A tryptophan at the end of a loop of hydrophobic and acidic residues marked this site on Rubinisphaera beta-galactosidase, beside strands bearing aromatic and charged side chains. Substitutions in a nanobody (VHH) were tried against this target, each trial starting from the best sequence so far, called the working design. All structures and outcomes described here were predicted by a model, and none was measured experimentally.

Target sequence: MTDSNVHRIRLAGPWEFSGVFEPVFPLHICEEWRRIKLPATWQECSEGESGCAFFRRSFNKPTNLTNETIRLVIPATRCTGEVRLNEEVLGAVTGDEPQQFLIAELQPRNLLTIRLYGRMEDQPAGLSTPVVLELVDHE

Starting nanobody: EVQLQASGGGLVQAGGSLRLSCAASRSLSDFFIMGWYRQAPGKQRELVASILIFGITFYPDSVKGRFAISRDNAENTVYLQMNSLKPEDTAVYYCNTQDYDFRSFWGQGTQVTVSS

This is the structural model for those sequences.
């Protein structure tokens, strides 16, 4: 069994970001999305503060899919959070290790949202290595 | 459209307890943060408790250990349990939710009066 049956698509580059960090968090919530390039460290997103960081990105359904298992892979964030695709919750972010989230169905155009809560005492990493879409071919 | 209905306020003696309720017209899963704020006459509105969709809670020092926020997803309701009430807790209490597009929704206030 080799890695040749897993095709990986990096969801790098431009994402939209909205964050609110101490001392403003949780008193006020940021209302605007701005561009951010992922991967990015928690320090780059938050200026080194505890708080919430929300990331979203659109992507098109990959062409030529047949019967592949589709999963989203995120790095070990050292945050707690949630991953959502097209308004459906894929699962919770536990943060201790890289995580995979099974995707049952893609739309022609997809909106991926990752919401993180990081405490500086936990040394949060954020999305510091690429978020990856894996297409796993089964024989 | 989100409607929030706060209730449970009233007059209580110092040292007493009250539970506030905030019923939402939509599923609580539509909101990433829910909270309770209060405003006494002549004062700015202040946060007294919040809960993230993830279950993590926040309290300012003035109420920590006395107030507890919780939610019931089946009833679409957020609660604030207030114990060991003090006269300085007298205020109008408002519930607030914020959705994933960062729009805020506020309930009507409910008056809490703590007599000495």

Residues are numbered sequentially along each chain, not by an antibody scheme. The starting nanobody could not be placed reliably on the target.

## Trial 1

S29G+F58M+F102L, one substitution in each of the binder's three CDR loops, ranked worse than the starting sequence. Neither design had a dependable binding pose, so contacts could not explain the difference.

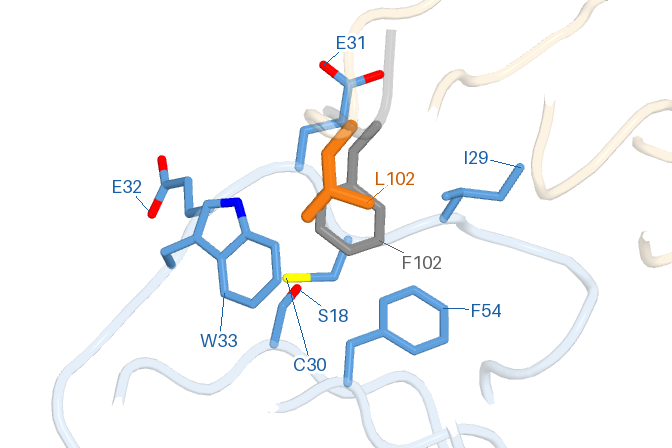
F102L is shown near target Cys30, Glu32 and Trp33, with the old side chain gray, the new one orange and target residues blue. Only one of the repeated predictions is pictured each time, with dashes for its possible hydrogen bonds; a bond that most other predictions lack is treated as absent in the text.

## Trial 2

F32Y+F58A+D101E ranked better and became the working design. A defined pose emerged, with binder Tyr32 in CDR1 against target Cys30 and Phe54, and Ala58 in CDR2 against target Pro26. In CDR3, Glu101 formed a salt bridge with target Arg56, perhaps helped by its greater reach than aspartate. The gain could not be assigned to any one substitution.

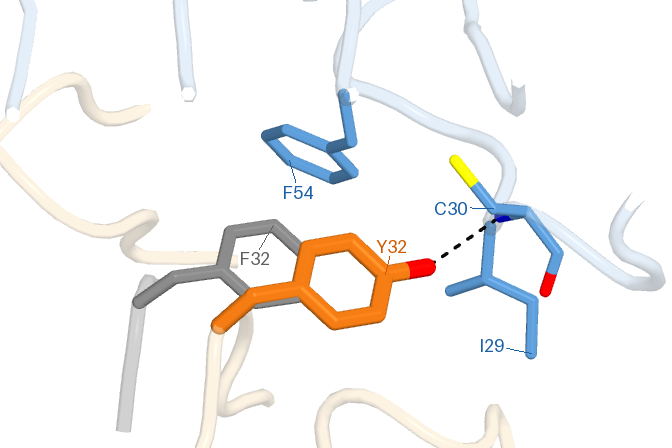
F32Y is shown with target Ile29, Cys30 and Phe54.

## Trial 3

S29D was predicted to be neutral and was not kept. Serine and aspartate at this CDR1 position both only grazed target Arg84, so the added negative charge gained no salt bridge.

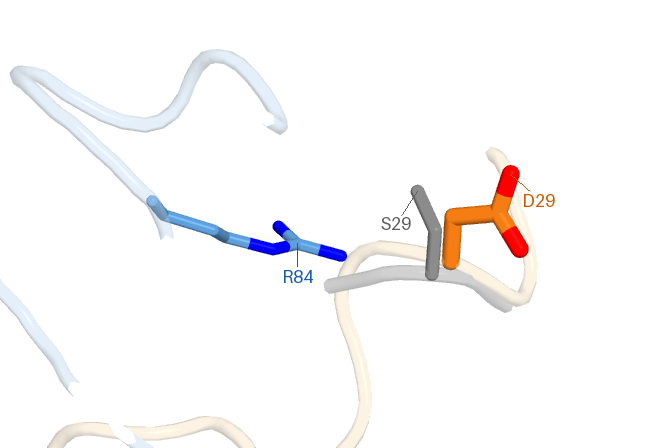
S29D is shown beside target Arg84.

## Trial 4

Predicted affinity decreased with S50G+Y59W+Y100P. In CDR2, Ser50 and Tyr59 had only brushed target Pro26 and Leu27, whereas Tyr100 in CDR3 had rested on target Arg115 and made a backbone hydrogen bond to target Trp33. The variant had no reliable pose. Proline may have distorted the CDR3 backbone, but its effect was not isolated.

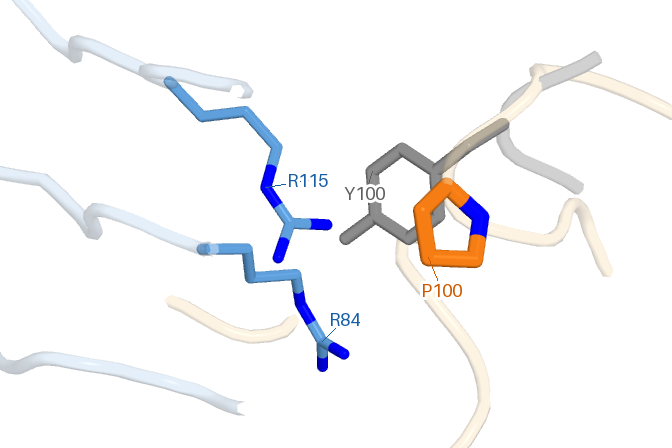
Y100P is shown with target Arg84 and Arg115.

## Trial 5

I33V was predicted to be beneficial and was carried forward. This CDR1 residue lay against target Ile29 both before and after. Valine, one carbon smaller, may have fitted more comfortably, although the unchanged contact did not explain the gain.

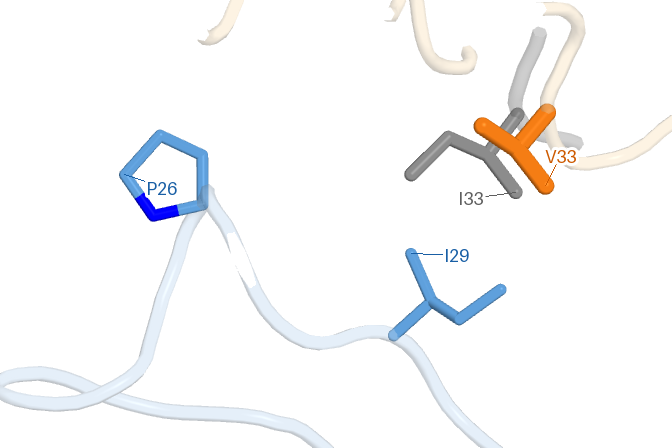
I33V is shown with target Pro26 and Ile29.

## Trial 6

F54S ranked far worse. Binder Phe54 in CDR2 had nestled against target Gly81, Arg115 and Tyr117, and with serine the nanobody could no longer be placed reliably. A small polar side chain presumably could not replace the ring's broad contact with these strand residues.

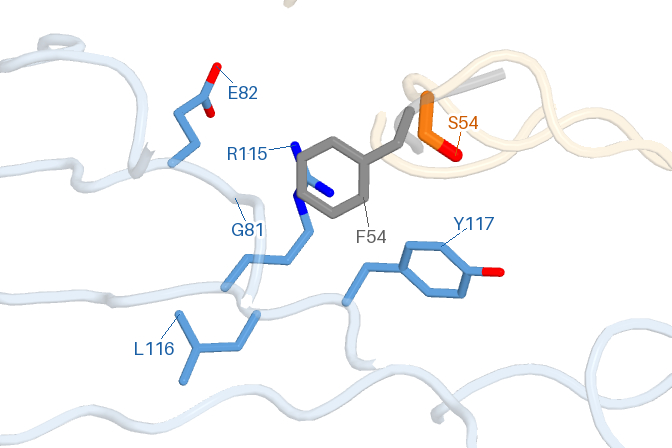
F54S is shown with target Gly81, Arg115 and Tyr117.

## Trial 7

S29Y+I56P was predicted to be strongly deleterious. Binder Ser29 had made only marginal contact with target Arg84, while Ile56 in CDR2 had sat against target Phe25, Pro26 and Tyr117. No dependable pose remained. Proline could have disrupted that hydrophobic packing, though the bulky tyrosine might also have contributed.

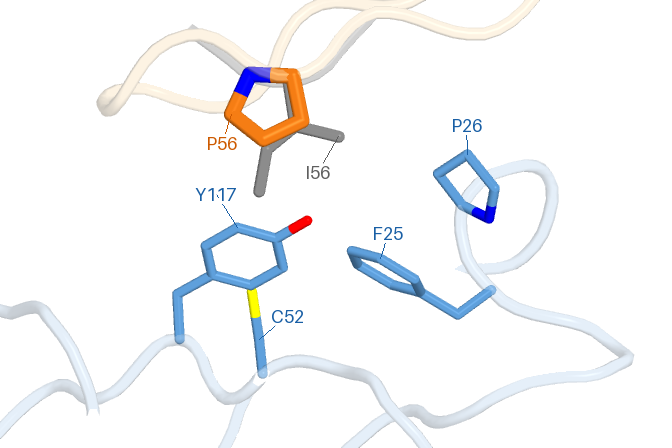
I56P is laid onto the earlier design's pose, near target Phe25, Pro26 and Tyr117.

## Trial 8

Q98R increased predicted affinity and entered the working design. In CDR3, Gln98 had scarcely reached target Ile29 and Cys30, whereas arginine pressed against Ile29, plausibly through its longer aliphatic stem. Elsewhere, binder Ser29 gained a hydrogen bond to target Arg84, and binder Leu52 met target Pro26.

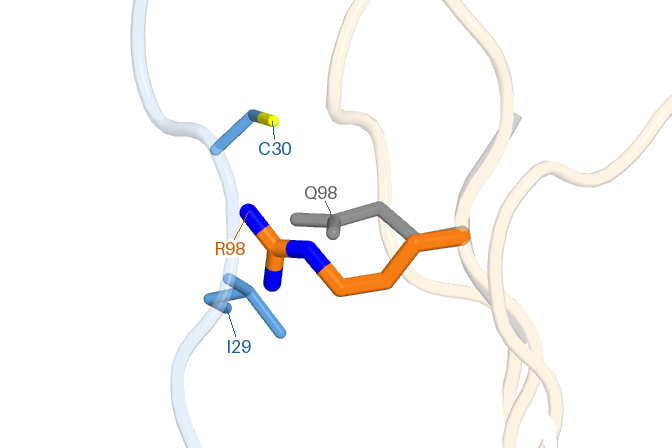
Q98R is shown with target Ile29 and Cys30.

## Trial 9

S29D+Y100F ranked better, and both substitutions were kept. Binder Phe100 preserved the tyrosine's backbone hydrogen bond to target Trp33 and its contacts with target Phe54 and Arg115, while adding packing against Trp33. Binder Asp29 exchanged the hydrogen bond to target Arg84 for a backbone one to Arg115, but lay near the like charge of target Glu82.

Binder Tyr32 and Leu52 also reached target Val20, with Leu52 leaving target Phe25 and Pro26, and binder Ile56 moved from target Phe25 to Val24. The earlier neutrality of S29D hinted that Y100F mattered more, but that comparison involved a different background.

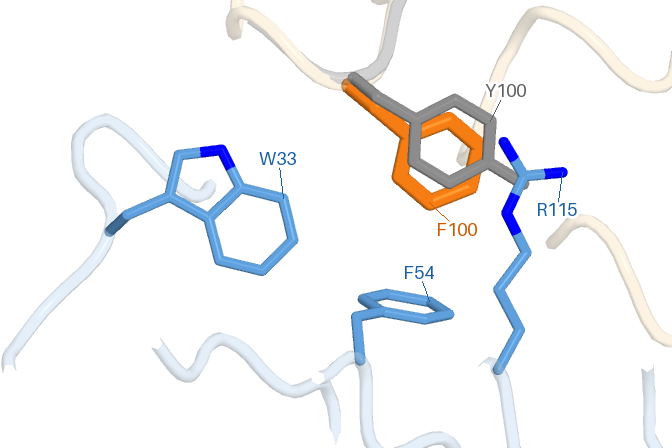
Y100F is shown with target Trp33, Phe54 and Arg115.

## Trial 10

Predicted affinity fell sharply with L52F+F100T+F102L. Binder Thr100 still touched target Arg115 but lost Trp33 and Phe54. Binder Phe102 had spanned target Ser18 and Cys30 through Trp33, and leucine gave up Ser18 and Glu31. The pose shifted, with binder residue 52 moving from target Val20 to Ile29. Removing both CDR3 rings was a plausible cause, though inseparable from L52F.

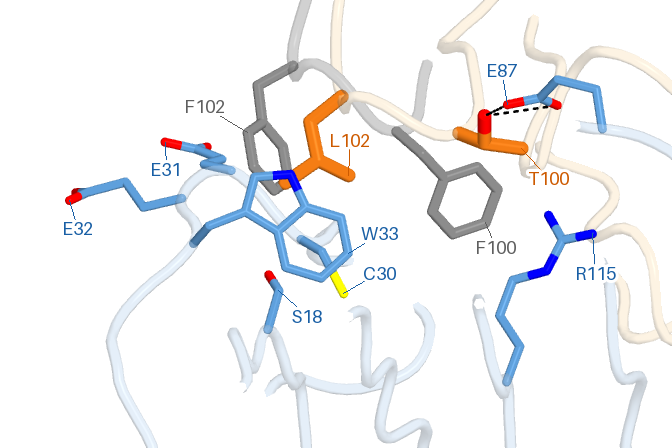
F102L and F100T are shown with target Ser18, Glu31, Trp33 and Arg115.

## Trial 11

R98F ranked far worse. Phenylalanine still contacted target Ile29, but the nanobody shifted, breaking binder Asp29's backbone hydrogen bond to target Arg115 and separating binder Tyr32 from target Val20. Hydrophobic contact alone seemed insufficient here, and arginine's flexibility or positive charge may have suited the acidic target loop.

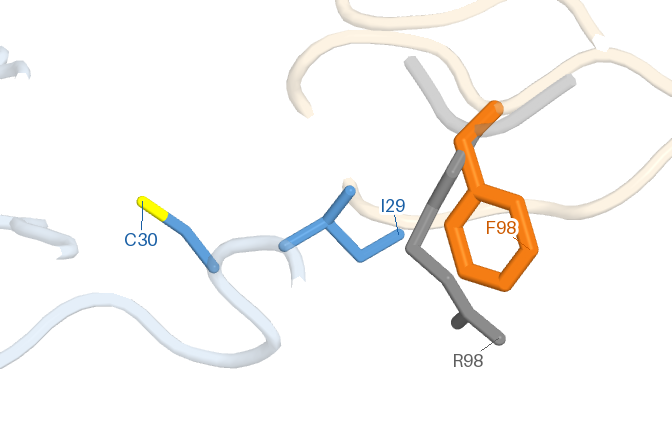
R98F is shown with target Ile29 and Cys30.

## Trial 12

L52Y left predicted affinity about unchanged and was not adopted. In CDR2, tyrosine kept leucine's contact with target Val20 and added Val24. Binder Tyr32 and Arg98 both gained contact with target Glu31, but the former lost its hydrogen bond to the target Cys30 backbone and the latter left target Ile29. Gains and losses apparently balanced.

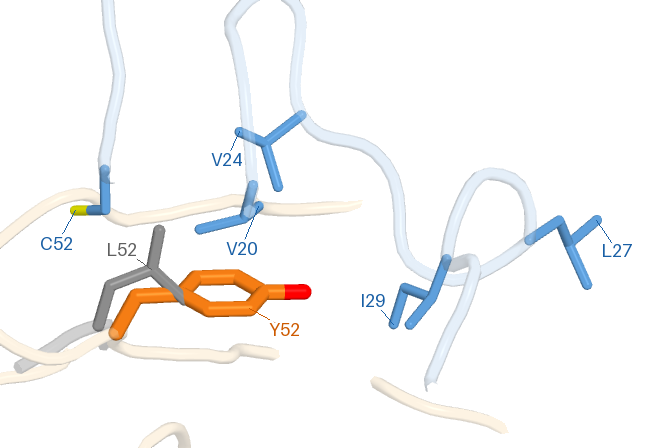
L52Y is shown with target Val20 and Val24.

## Trial 13

Y32F+F102G was predicted to be strongly deleterious. It removed both the binder Tyr32 hydroxyl, a hydrogen-bond partner for the target Cys30 backbone, and the binder Phe102 ring that had covered target Ser18 and Cys30 through Trp33. The variant could not be placed reliably, and either loss might have been responsible.

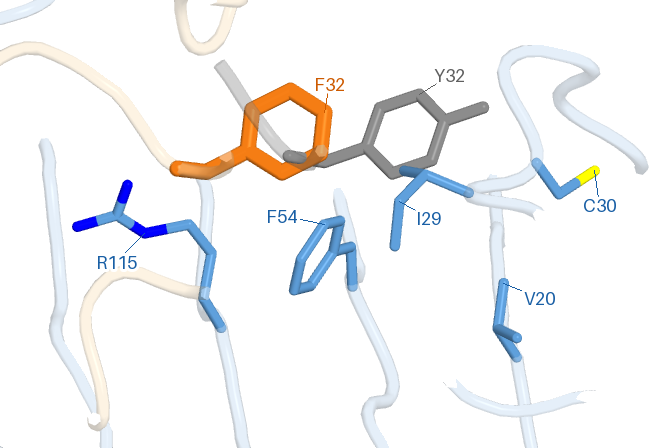
Y32F is shown with target Val20, Cys30 and Phe54.

## Trial 14

On its own, Y32G greatly decreased predicted affinity. Binder Tyr32 had touched target Val20, Cys30 and Phe54 and hydrogen-bonded to the Cys30 backbone, whereas glycine held no consistent contact. New packing by binder Val33 and Ile56 did not compensate, suggesting that the tyrosine was an anchor between the target's loop and strands.

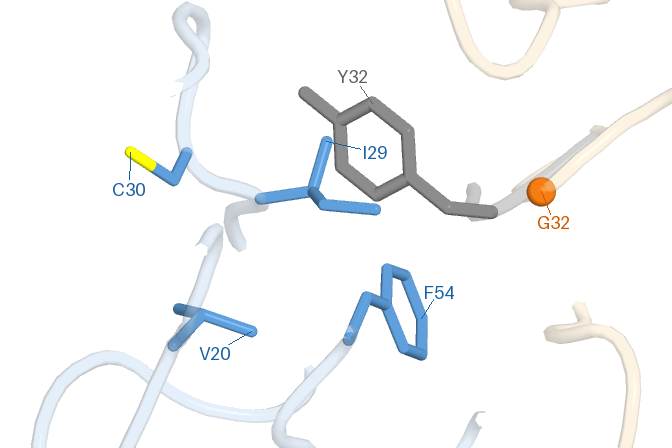
Y32G is shown with target Val20, Cys30 and Phe54.

## Trial 15

D30I+Y32F ranked far worse. In CDR1, Asp30 had formed a salt bridge with target Arg84, while isoleucine found no lasting partner. Binder Phe32 lay against target Ile29 and Phe54 but lost Val20 and Cys30, including the hydrogen bond. New salt bridges from binder Asp29 to target Arg84 and binder Arg98 to target Glu31 did not rescue the design. Either lost polar interaction could have mattered.

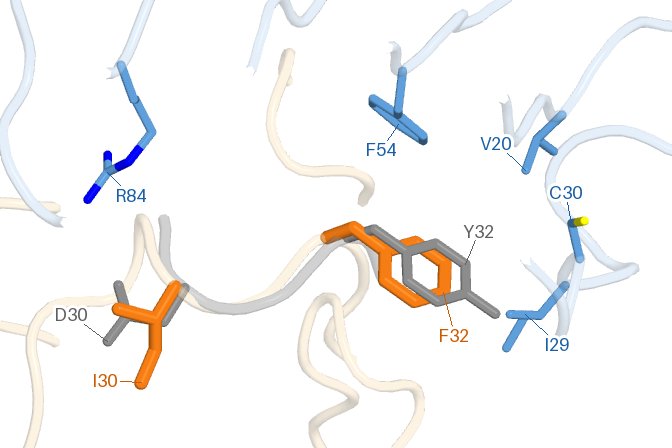
Y32F and D30I are shown with target Cys30, Phe54 and Arg84.

## Trial 16

D29E was predicted to be deleterious. The longer binder side chain gained a salt bridge with target Arg84 but remained near the like charge of target Glu82, and the backbone hydrogen bond to target Arg115 disappeared. That bond may have been worth more than the new charge pair.

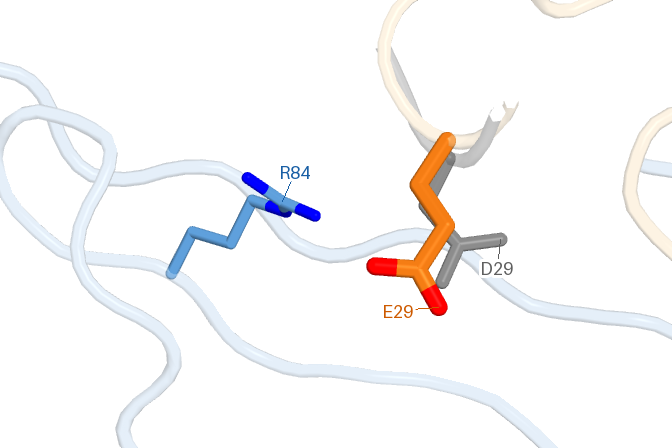
D29E is shown beside target Arg84.

## Trial 17

F100L caused a large decrease in predicted affinity. Binder Leu100 retained contact with target Arg115 but lost target Phe54 and Trp33, including the backbone hydrogen bond. Binder Asp29 also lost its bond to target Arg115. Since leucine is hydrophobic too, the position seemed to call for the size and flat shape of an aromatic ring.

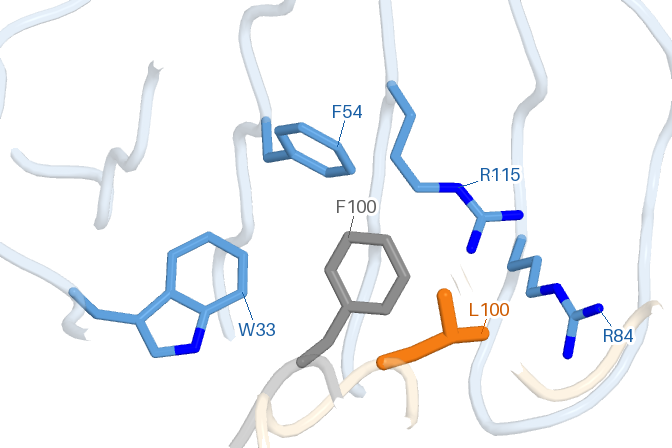
F100L is shown with target Trp33, Phe54 and Arg115.

## The final design

The best design was that of trial 9, which carried S29D+F32Y+I33V+F58A+Q98R+Y100F+D101E. It ranked far better than the start, and its interface was predicted with moderate confidence.

Final sequence: EVQLQASGGGLVQAGGSLRLSCAASRSLDDFYVMGWYRQAPGKQRELVASILIFGITAYPDSVKGRFAISRDNAENTVYLQMNSLKPEDTAVYYCNTRDFEFRSFWGQGTQVTVSS

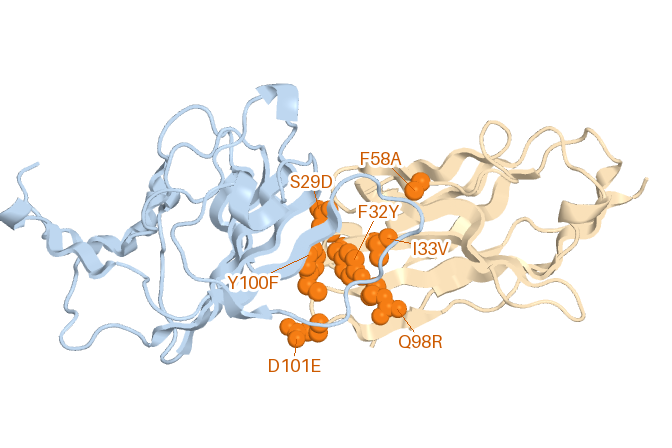
The whole final complex is shown with the target pale blue, the binder pale orange and side chains that differ from the start as orange spheres.

The predictions favored an interface carried by aromatic residues from all three CDRs. Single substitutions supported binder Tyr32 against target Val20, Cys30 and Phe54, binder Phe54 against target Gly81, Arg115 and Tyr117, and binder Phe100 against target Trp33. Binder Phe102 covered the target loop, although it was only ever changed in combination.

Around this core, the favored binder had valine at 33, arginine at 98 and aspartate rather than glutamate at 29, with leucine or tyrosine acceptable at 52. Its Ile56 and Ala58 met the hydrophobic stretch around target Val24, while its acidic Asp30 and Glu101 paired with target Arg84 and Arg56, respectively, though none of these four was tested alone.

The predictions argued against replacing the anchoring rings with small or aliphatic side chains, and against phenylalanine at binder position 98. With less certainty, because other substitutions accompanied them, they also disfavored proline at 56 or 100 and removal of the Tyr32 hydroxyl.